Engineer: The target is the UPF0102 protein A2103_01785 from Gammaproteobacteria, or possibly one domain of it: MNAAGRERKTTYVLGREAEQAAYYFLQEQGLKPAEQNYRSPLGEIDLIMVDCDIYVFVEVRFRDESASVSGIETITATKQRRVIKTALHYLQTNRLLHKVRCRFDVIGVERNHNAFKFRWIKNAFMAK

The starting binder is a nanobody, numbered sequentially rather than by an antibody scheme: EVQLVESGGGLVQAGGSLRLSCVASGITSSLDAMAWYRQPPGNERDWVATIIDDFTFYADSVKGRFTVSRDNAKNTLYLQMNSLEPEDTATYYCWDMLKKIWGQGTLVTVSS

Predicted starting complex, target first:
Amino acid sequence: MNAAGRERKTTYVLGREAEQAAYYFLQEQGLKPAEQNYRSPLGEIDLIMVDCDIYVFVEVRFRDESASVSGIETITATKQRRVIKTALHYLQTNRLLHKVRCRFDVIGVERNHNAFKFRWIKNAFMAK
Amino acid sequence: EVQLVESGGGLVQAGGSLRLSCVASGITSSLDAMAWYRQPPGNERDWVATIIDDFTFYADSVKGRFTVSRDNAKNTLYLQMNSLEPEDTATYYCWDMLKKIWGQGTLVTVSS
């Protein structure tokens, strides 16, 4: 076996693949895409989707490799606040503030052989 | 219950300055995500400025003339308005973006 035939993926590459897998999975569930990898001075949002007029801000969590840490798809309070504030910036910038409903979802992605396994938690946290 | 009360409006000549205040009362909530809007006579409410944490954002029409700030110890949001123009005439409202609560407004009239 030479080194060119098999490549160990970095955490970054696996995270990007997980985001794409979640993106397609959510579309298969009927959500429409609005934006990927939204960035602002306040933080980032992995996916922004639309579910029947509801803007859905999605945090994608990839469980590393053989994922020995189960049940850890919760998001720290600090991260939740950053995502909420970043979502407010998105809504303001797109002139959607006061015009649309929104929610915050988390989707866990696990790679299992040649397939992705998804754990989609709707309304995983709330804006206060 | 949280209430937002604006003050500081009034009549000012073009080129002048005003500072608006918005005092939050009734609860210990932070002013982490706040905005100013204005409603010119006979028109819709327009966005003016936003402050989220330490980041500020401004509508193009007010950039360089208006500054939003807050003092969490006093539960007060400020809008410093400089180089005022007649087109700035409006009722100004503060808005708590997280609680979705409007103030009652303060009228600013800029005479030419």
């Amino acid at each position: 076996m030479n080194a060119a035939g098999r490549e160990r993926k970095t955490t970054y590459v696996l995270g990007r693949e997980a985001e794409q897998a979640a993106y397609y999975f959510l579309q298969e569930q009927g959500l429409k895409p609005a934006e990927q990898n939204y960035r602002s001075p306040l933080g980032e949002i992995d996916l922004i989707m639309v579910d029947c007029d509801i803007y859905v801000f999605v945090e994608v969590r990839f469980r590393d490799e053989s994922a020995s840490v189960s049940g850890i798809e919760t998001i720290t309070a600090t991260k939740q606040r950053r995502v909420i504030k970043t979502a407010l910036h998105y809504l303001q910038t797109n002139r959607l503030l006061h015009k649309v409903r929104c929610r915050f979802d988390v989707i866990g992605v696990e790679r299992n052989h040649n397939a992705f396994k998804f754990r989609w938690i709707k309304n995983a946290f709330m804006a206060k | 219950e949280v209430q937002l009360v604006e003050s500081g409006g009034g009549l000012v000549q073009a080129g002048g300055s005003l500072r608006l205040s918005c005092v939050a009362s009734g609860i210990t909530s932070s002013l982490d995500a706040m905005a100013w809007y204005r409603q010119p006579p006979g028109n819709e409410r327009d966005w003016v400025a936003t402050i989220i944490d330490d980041f500020t954002f401004y509508a193009d029409s007010v950039k360089g003339r208006f500054t939003v700030s807050r003092d969490n110890a006093k539960n007060t949001l400020y809008l410093q308005m400089n180089s005022l123009e007649p087109e700035d005439t409006a009722t100004y409202y503060c808005w708590d973006m997280l609680k979705k609560i409007w103030g009652q407004g303060t009228l600013v009239t800029v005479s030419s």

How does it sit on the target?

Analyst: Every structure and binding effect here is computed, and none is measured. The binder's D32 in CDR1 and D53 in CDR2 form salt bridges with K85 on a target helix. Its W47 and T50 hydrogen-bond to the target's Q92, while its Y37, W95 and W102 gather around the target's loop residue H98. The binder's I52, F55 and F57 together cover target P41, L42, K85 and H89, and M97 in CDR3 rests against target L88.

Engineer: Taking that as the parent, the best design so far, what does D53->Q do?

Analyst: Predicted affinity is lower. The aspartate pairs with the target's K85, and glutamine is longer and uncharged. The variant has no reliable pose, so blaming the missing charge is an inference.

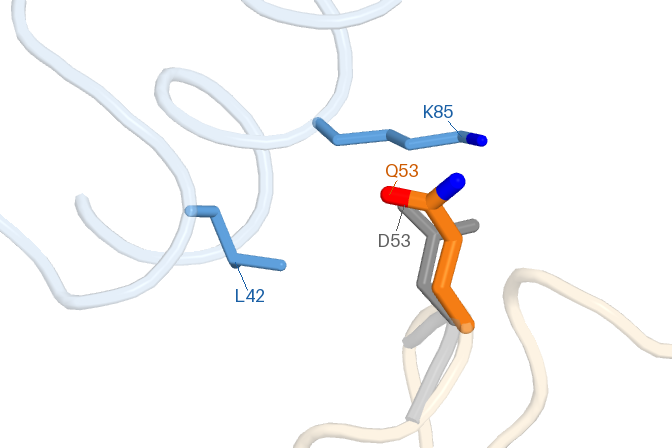
D53->Q laid onto the parent's pose near target L42 and K85, with the old side chain gray, the new one orange and target residues blue. Throughout, dashed lines are the polar contacts of just the one model drawn; the text follows the consensus of the predictions, so the two can differ.

Engineer: What about I52->F together with F55->T?

Analyst: This variant is a poorer predicted binder. In the parent, I52 lies against target L42 and K85, and F55 against target P41 and L42. The new side chains cannot be placed with confidence. A ring at 52 may crowd the site, or threonine at 55 may offer too little nonpolar surface.

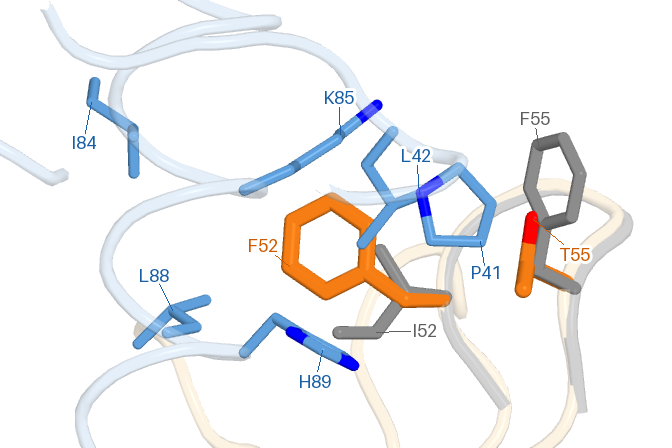
I52->F and F55->T laid onto the parent's pose, with target P41, L42, K85 and H89 among the residues drawn.

Engineer: And D32->G?

Analyst: The modelled interaction gets weaker. Glycine removes the carboxylate that pairs with target K85 and can also loosen the CDR1 backbone. Either could matter, though no dependable pose emerges to show it.

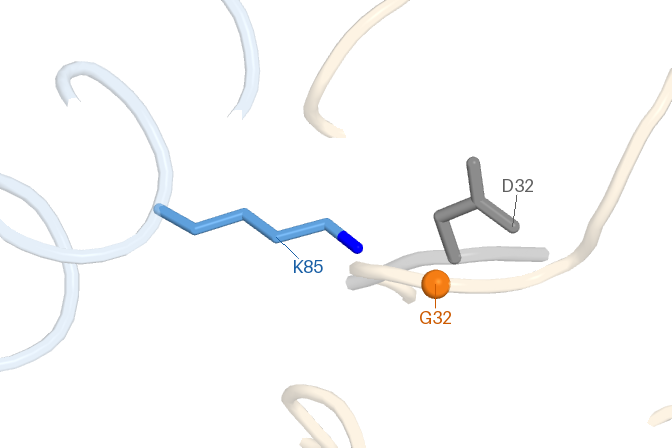
D32->G beside target K85.

Engineer: How does F55->L with L98->E fare?

Analyst: The pair is predicted to impair binding. Leucine replaces the ring that covers target P41 and L42, while glutamate puts a charge where the binder's L98 only grazes target I84, L88 and K128. The resulting arrangement is uncertain, and neither mutation can be blamed alone.

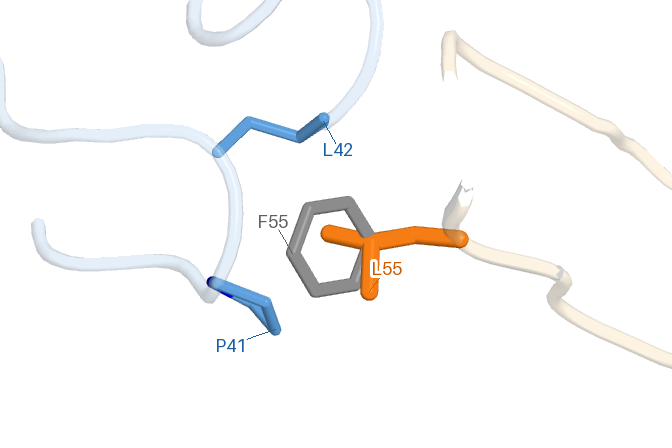
F55->L laid onto the parent's pose beside target P41 and L42.

Engineer: What happens with T50->A?

Analyst: Predicted affinity decreases. Threonine sits against the target's Q92 and hydrogen-bonds to it, whereas alanine is smaller and has no hydroxyl. Losing that polar partner is a plausible cause, although the variant's pose is unresolved.

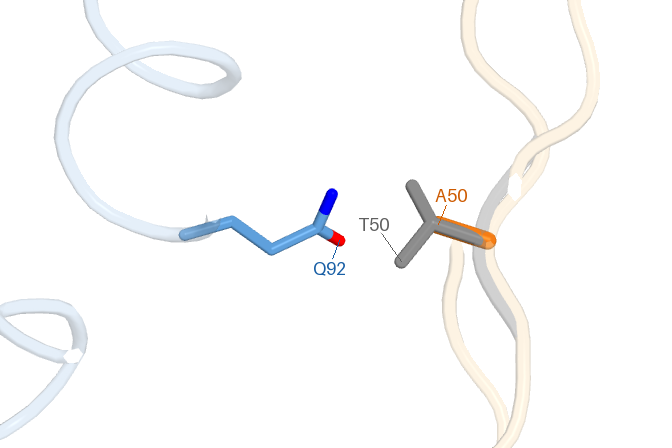
T50->A laid onto the parent's pose beside target Q92.

Engineer: And I52->W with F57->L?

Analyst: Predicted affinity is lower than the parent's. Both original side chains touch target L42, with I52 also reaching the target's K85 and F57 its H89. Tryptophan adds considerable bulk and leucine removes an aromatic face, but there is no trustworthy pose, and the two effects cannot be separated.

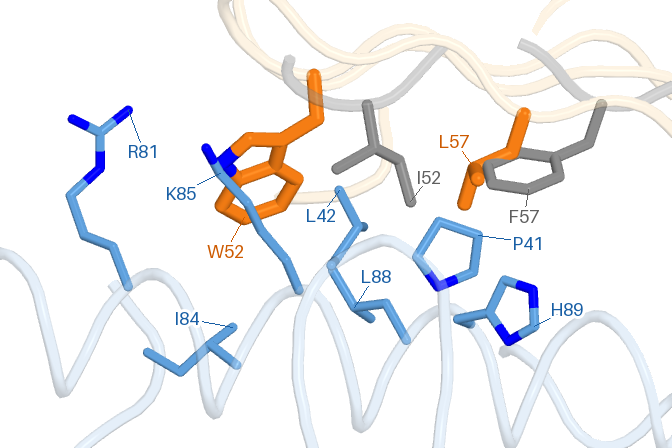
I52->W and F57->L among target residues including L42, K85, L88 and H89.

Engineer: At the same positions, what about I52->E and F57->M?

Analyst: The modelled interaction gets weaker. Glutamate brings a charge to a position that touches the target's nonpolar L42, which may be costly even with target K85 nearby. Methionine replaces the ring against target H89. With no settled pose, this variant cannot tell us which matters.

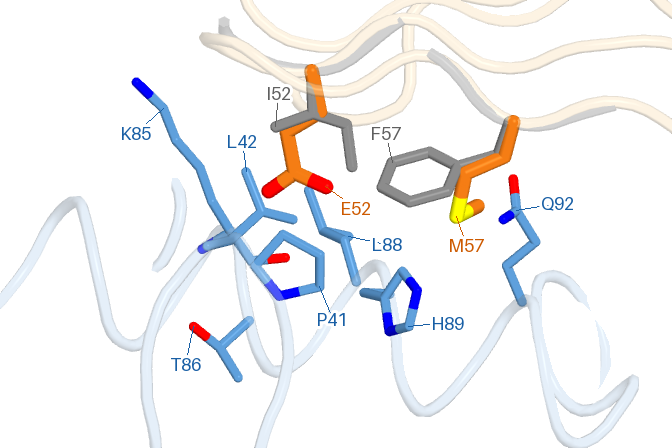
I52->E and F57->M laid onto the parent's pose near target residues including L42, K85, H89 and Q92.

Engineer: What does D53->I give?

Analyst: A poorer predicted binder. Isoleucine cannot replace the salt bridge to target K85, and its placement is uncertain. Since polar glutamine and nonpolar isoleucine both fall short, the negative charge looks like the useful feature.

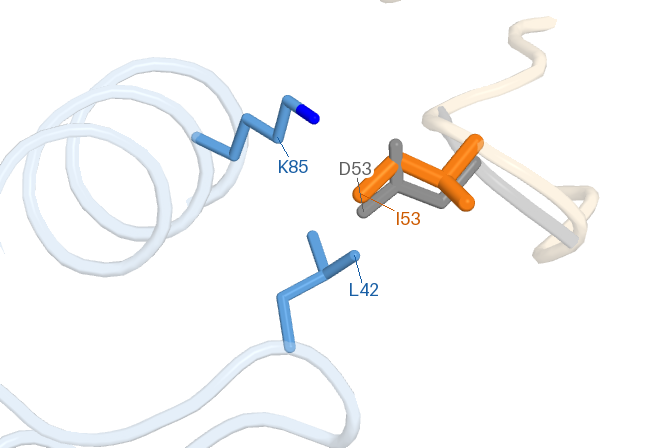
D53->I laid onto the parent's pose beside target L42 and K85.

Engineer: How about D32->S?

Analyst: It is predicted to impair binding. Serine can form hydrogen bonds but cannot make aspartate's ion pair with target K85. The pose is again unreliable, yet lost charge would explain both serine and glycine more simply than backbone flexibility does.

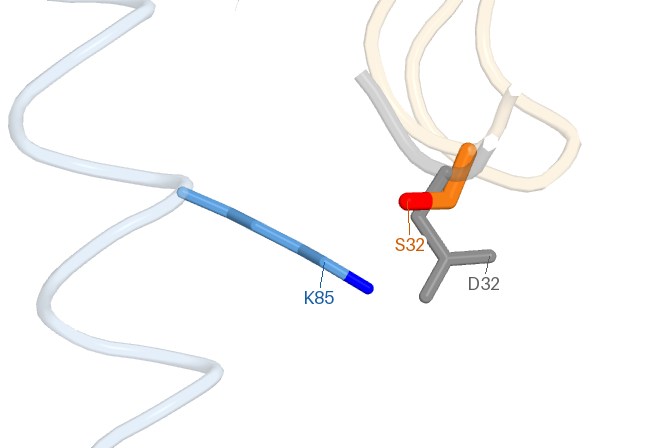
D32->S beside target K85.

Engineer: In CDR3, what does W95->E do?

Analyst: Predicted affinity increases, and this variant becomes the parent. Tryptophan lies against the target's H98 and hydrogen-bonds to it, and glutamate does both too, so the contacts alone do not explain the gain. A carboxylate is a strong hydrogen-bond acceptor and may suit histidine better than a bulky indole does.

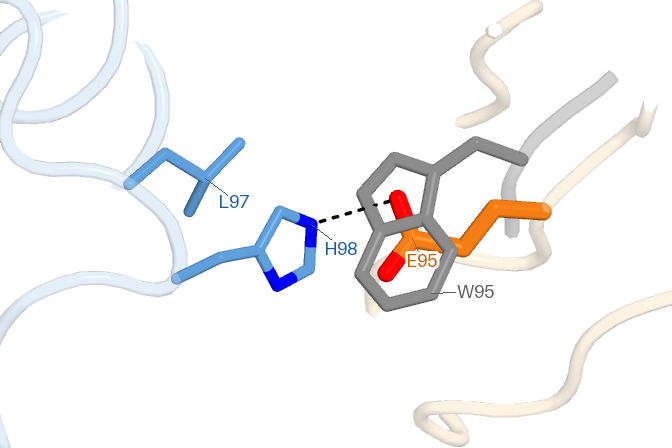
W95->E beside target L97 and H98.

Engineer: With E95 carried forward, what about D53->E?

Analyst: Predicted affinity is about the same, so the parent keeps D53. Glutamate preserves the salt bridge to target K85, while its packing shifts to target L42. Elsewhere, binder I52 trades target K85 for L88, binder F57 and M97 gain target Q92 and L97 respectively, and binder W102 loses target H98. The result supports the idea that charge matters more than length at 53.

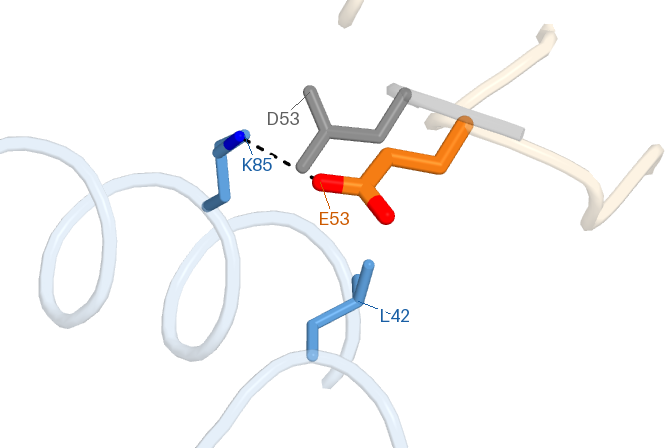
D53->E beside target L42 and K85.

Engineer: And F55->Y?

Analyst: The modelled interaction is essentially unchanged, and F55 stays. Tyrosine covers target P41 and L42 as phenylalanine does, and its added hydroxyl brings no evident benefit.

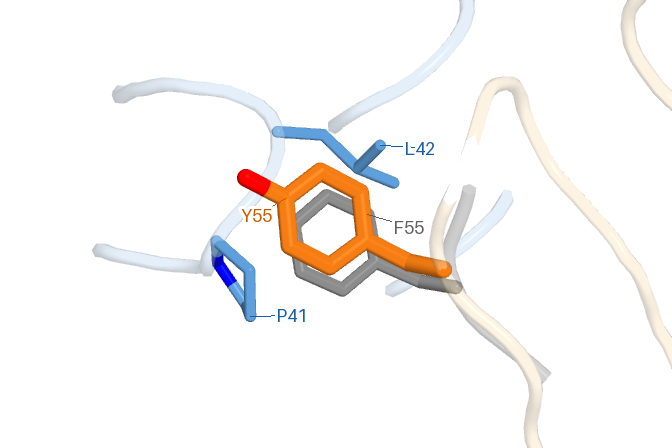
F55->Y beside target P41 and L42.

Engineer: What comes of L98->I together with K99->A?

Analyst: This is a better predicted binder, and both mutations pass into the parent. L98 rests on target L88, whereas I98 only brushes that residue and target R81, I84, K85, A127 and K128. The binder's K99 has no persistent partner, and A99 just reaches target K128. Elsewhere, binder S30 gains a hydrogen bond to target R81, and binder I52 and F57 settle against target L88 and Q92 respectively. Removing a lysine near a positive patch may ease repulsion, or isoleucine may let the loops seat better, but neither mutation is isolated.

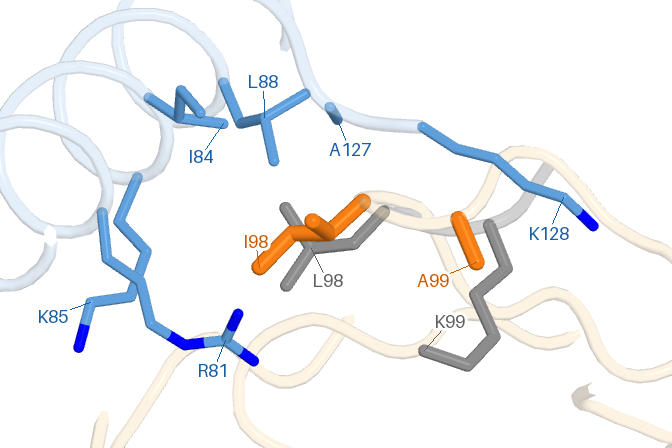
L98->I and K99->A with target R81, I84, K85, L88, A127 and K128.

Engineer: On that parent, how does T50->L do?

Analyst: Predicted affinity decreases, so T50 stays. Leucine touches the target's Q92 but cannot make threonine's hydrogen bond, and binder W102 loses contact with target H98. With both smaller alanine and larger leucine disfavored, the hydroxyl is probably what this position needs.

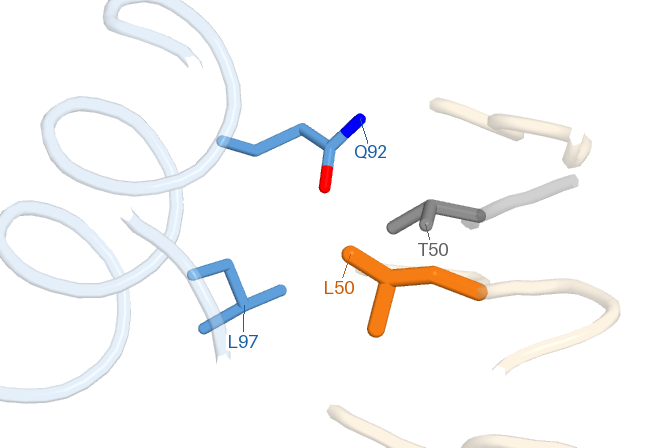
T50->L beside target Q92 and L97.

Engineer: What about F57->M by itself?

Analyst: It is predicted to improve binding, and M57 joins the parent. Phenylalanine lies against target H89 and Q92, while methionine meets target T93. The binder's F55 leaves target P41 and L42 for H89, and its M97 loses target L97. A flexible side chain may let CDR2 fit the helix better. This casts suspicion on I52->E in the earlier pairing with F57->M, although the parent there is different.

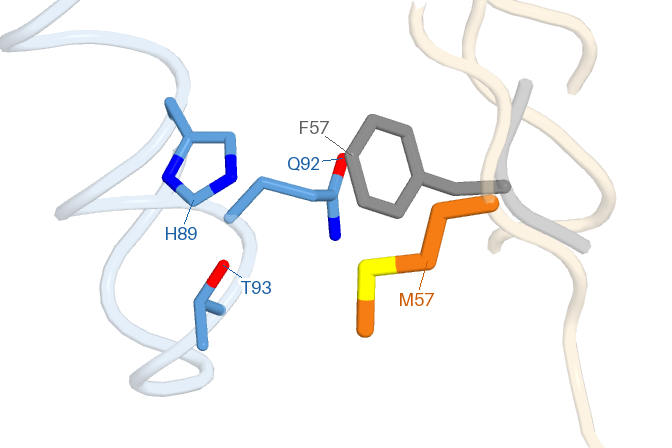
F57->M beside target H89, Q92 and T93.

Engineer: And E95->Y?

Analyst: Predicted affinity holds about level, so E95 is retained. Tyrosine exchanges the hydrogen bond to target H98 for packing against it, and binder M57 loses target T93. Ring contact may make up for the lost bond, so a negative charge does not appear essential here.

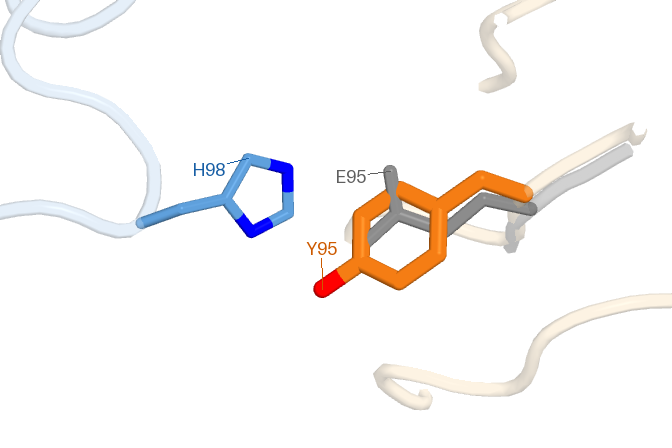
E95->Y beside target H98.

Engineer: How does D32->L with I98->Y turn out?

Analyst: Predicted affinity is far lower, and the parent stands. In this parent, D32 forms salt bridges with both R81 and K85 of the target, while leucine hardly reaches K85. Y98 sits against target I84 and K128, which isoleucine only skims. Binder F55 regains target P41, but binder T50 and D53 lose their packing against target Q92 and L42 respectively. The lost salt bridges are the likeliest cause, given the other mutations at 32, though tyrosine may contribute.

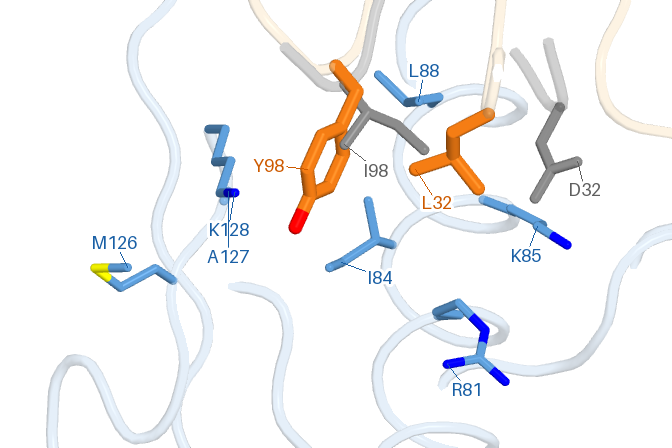
D32->L and I98->Y among target residues including R81, I84, K85 and K128.

Engineer: Which design is best overall?

Analyst: The one carrying W95->E, L98->I, K99->A and F57->M, a far better predicted binder than the start, with a confidently modelled interface: EVQLVESGGGLVQAGGSLRLSCVASGITSSLDAMAWYRQPPGNERDWVATIIDDFTMYADSVKGRFTVSRDNAKNTLYLQMNSLEPEDTATYYCEDMIAKIWGQGTLVTVSS

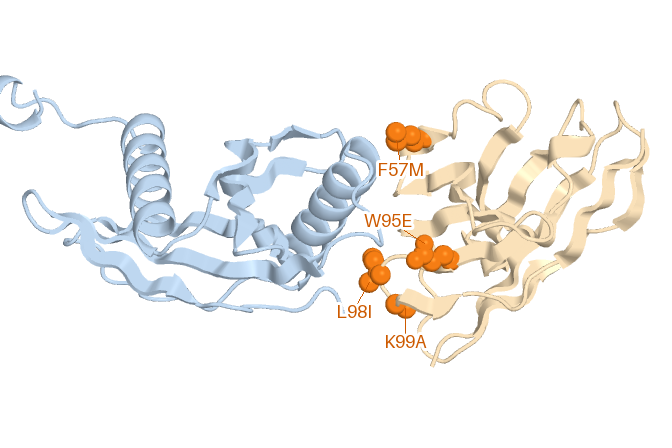
The whole final complex, with the target pale blue, the binder pale orange and the side chains that differ from the start as orange spheres.

Engineer: So what does this target want from a binder?

Analyst: The predictions favor acidic side chains facing the basic part of its helix: aspartate at binder position 32 for target R81 and K85, and aspartate or glutamate at 53 for K85. Binder S30 adds a hydrogen bond to target R81. The target's Q92 suits hydrogen-bonding partners, supplied by binder W47 and T50. Its H98 is held by binder Y37 and position 95, where glutamate is favored over tryptophan and tyrosine does about as well as glutamate.

Around those polar anchors, the predictions favor nonpolar contact: binder I52 against target L42, K85 and L88, a ring at 55 against target H89, and methionines at 57 and 97 against target T93 and L88 respectively. Binder I98 and A99 are favored as a pair. The clearest things to avoid are removing the charge at 32 or 53 and losing the hydroxyl at 50. Aromatic or acidic residues at 52 also look unfavorable, though that evidence comes only from paired mutations.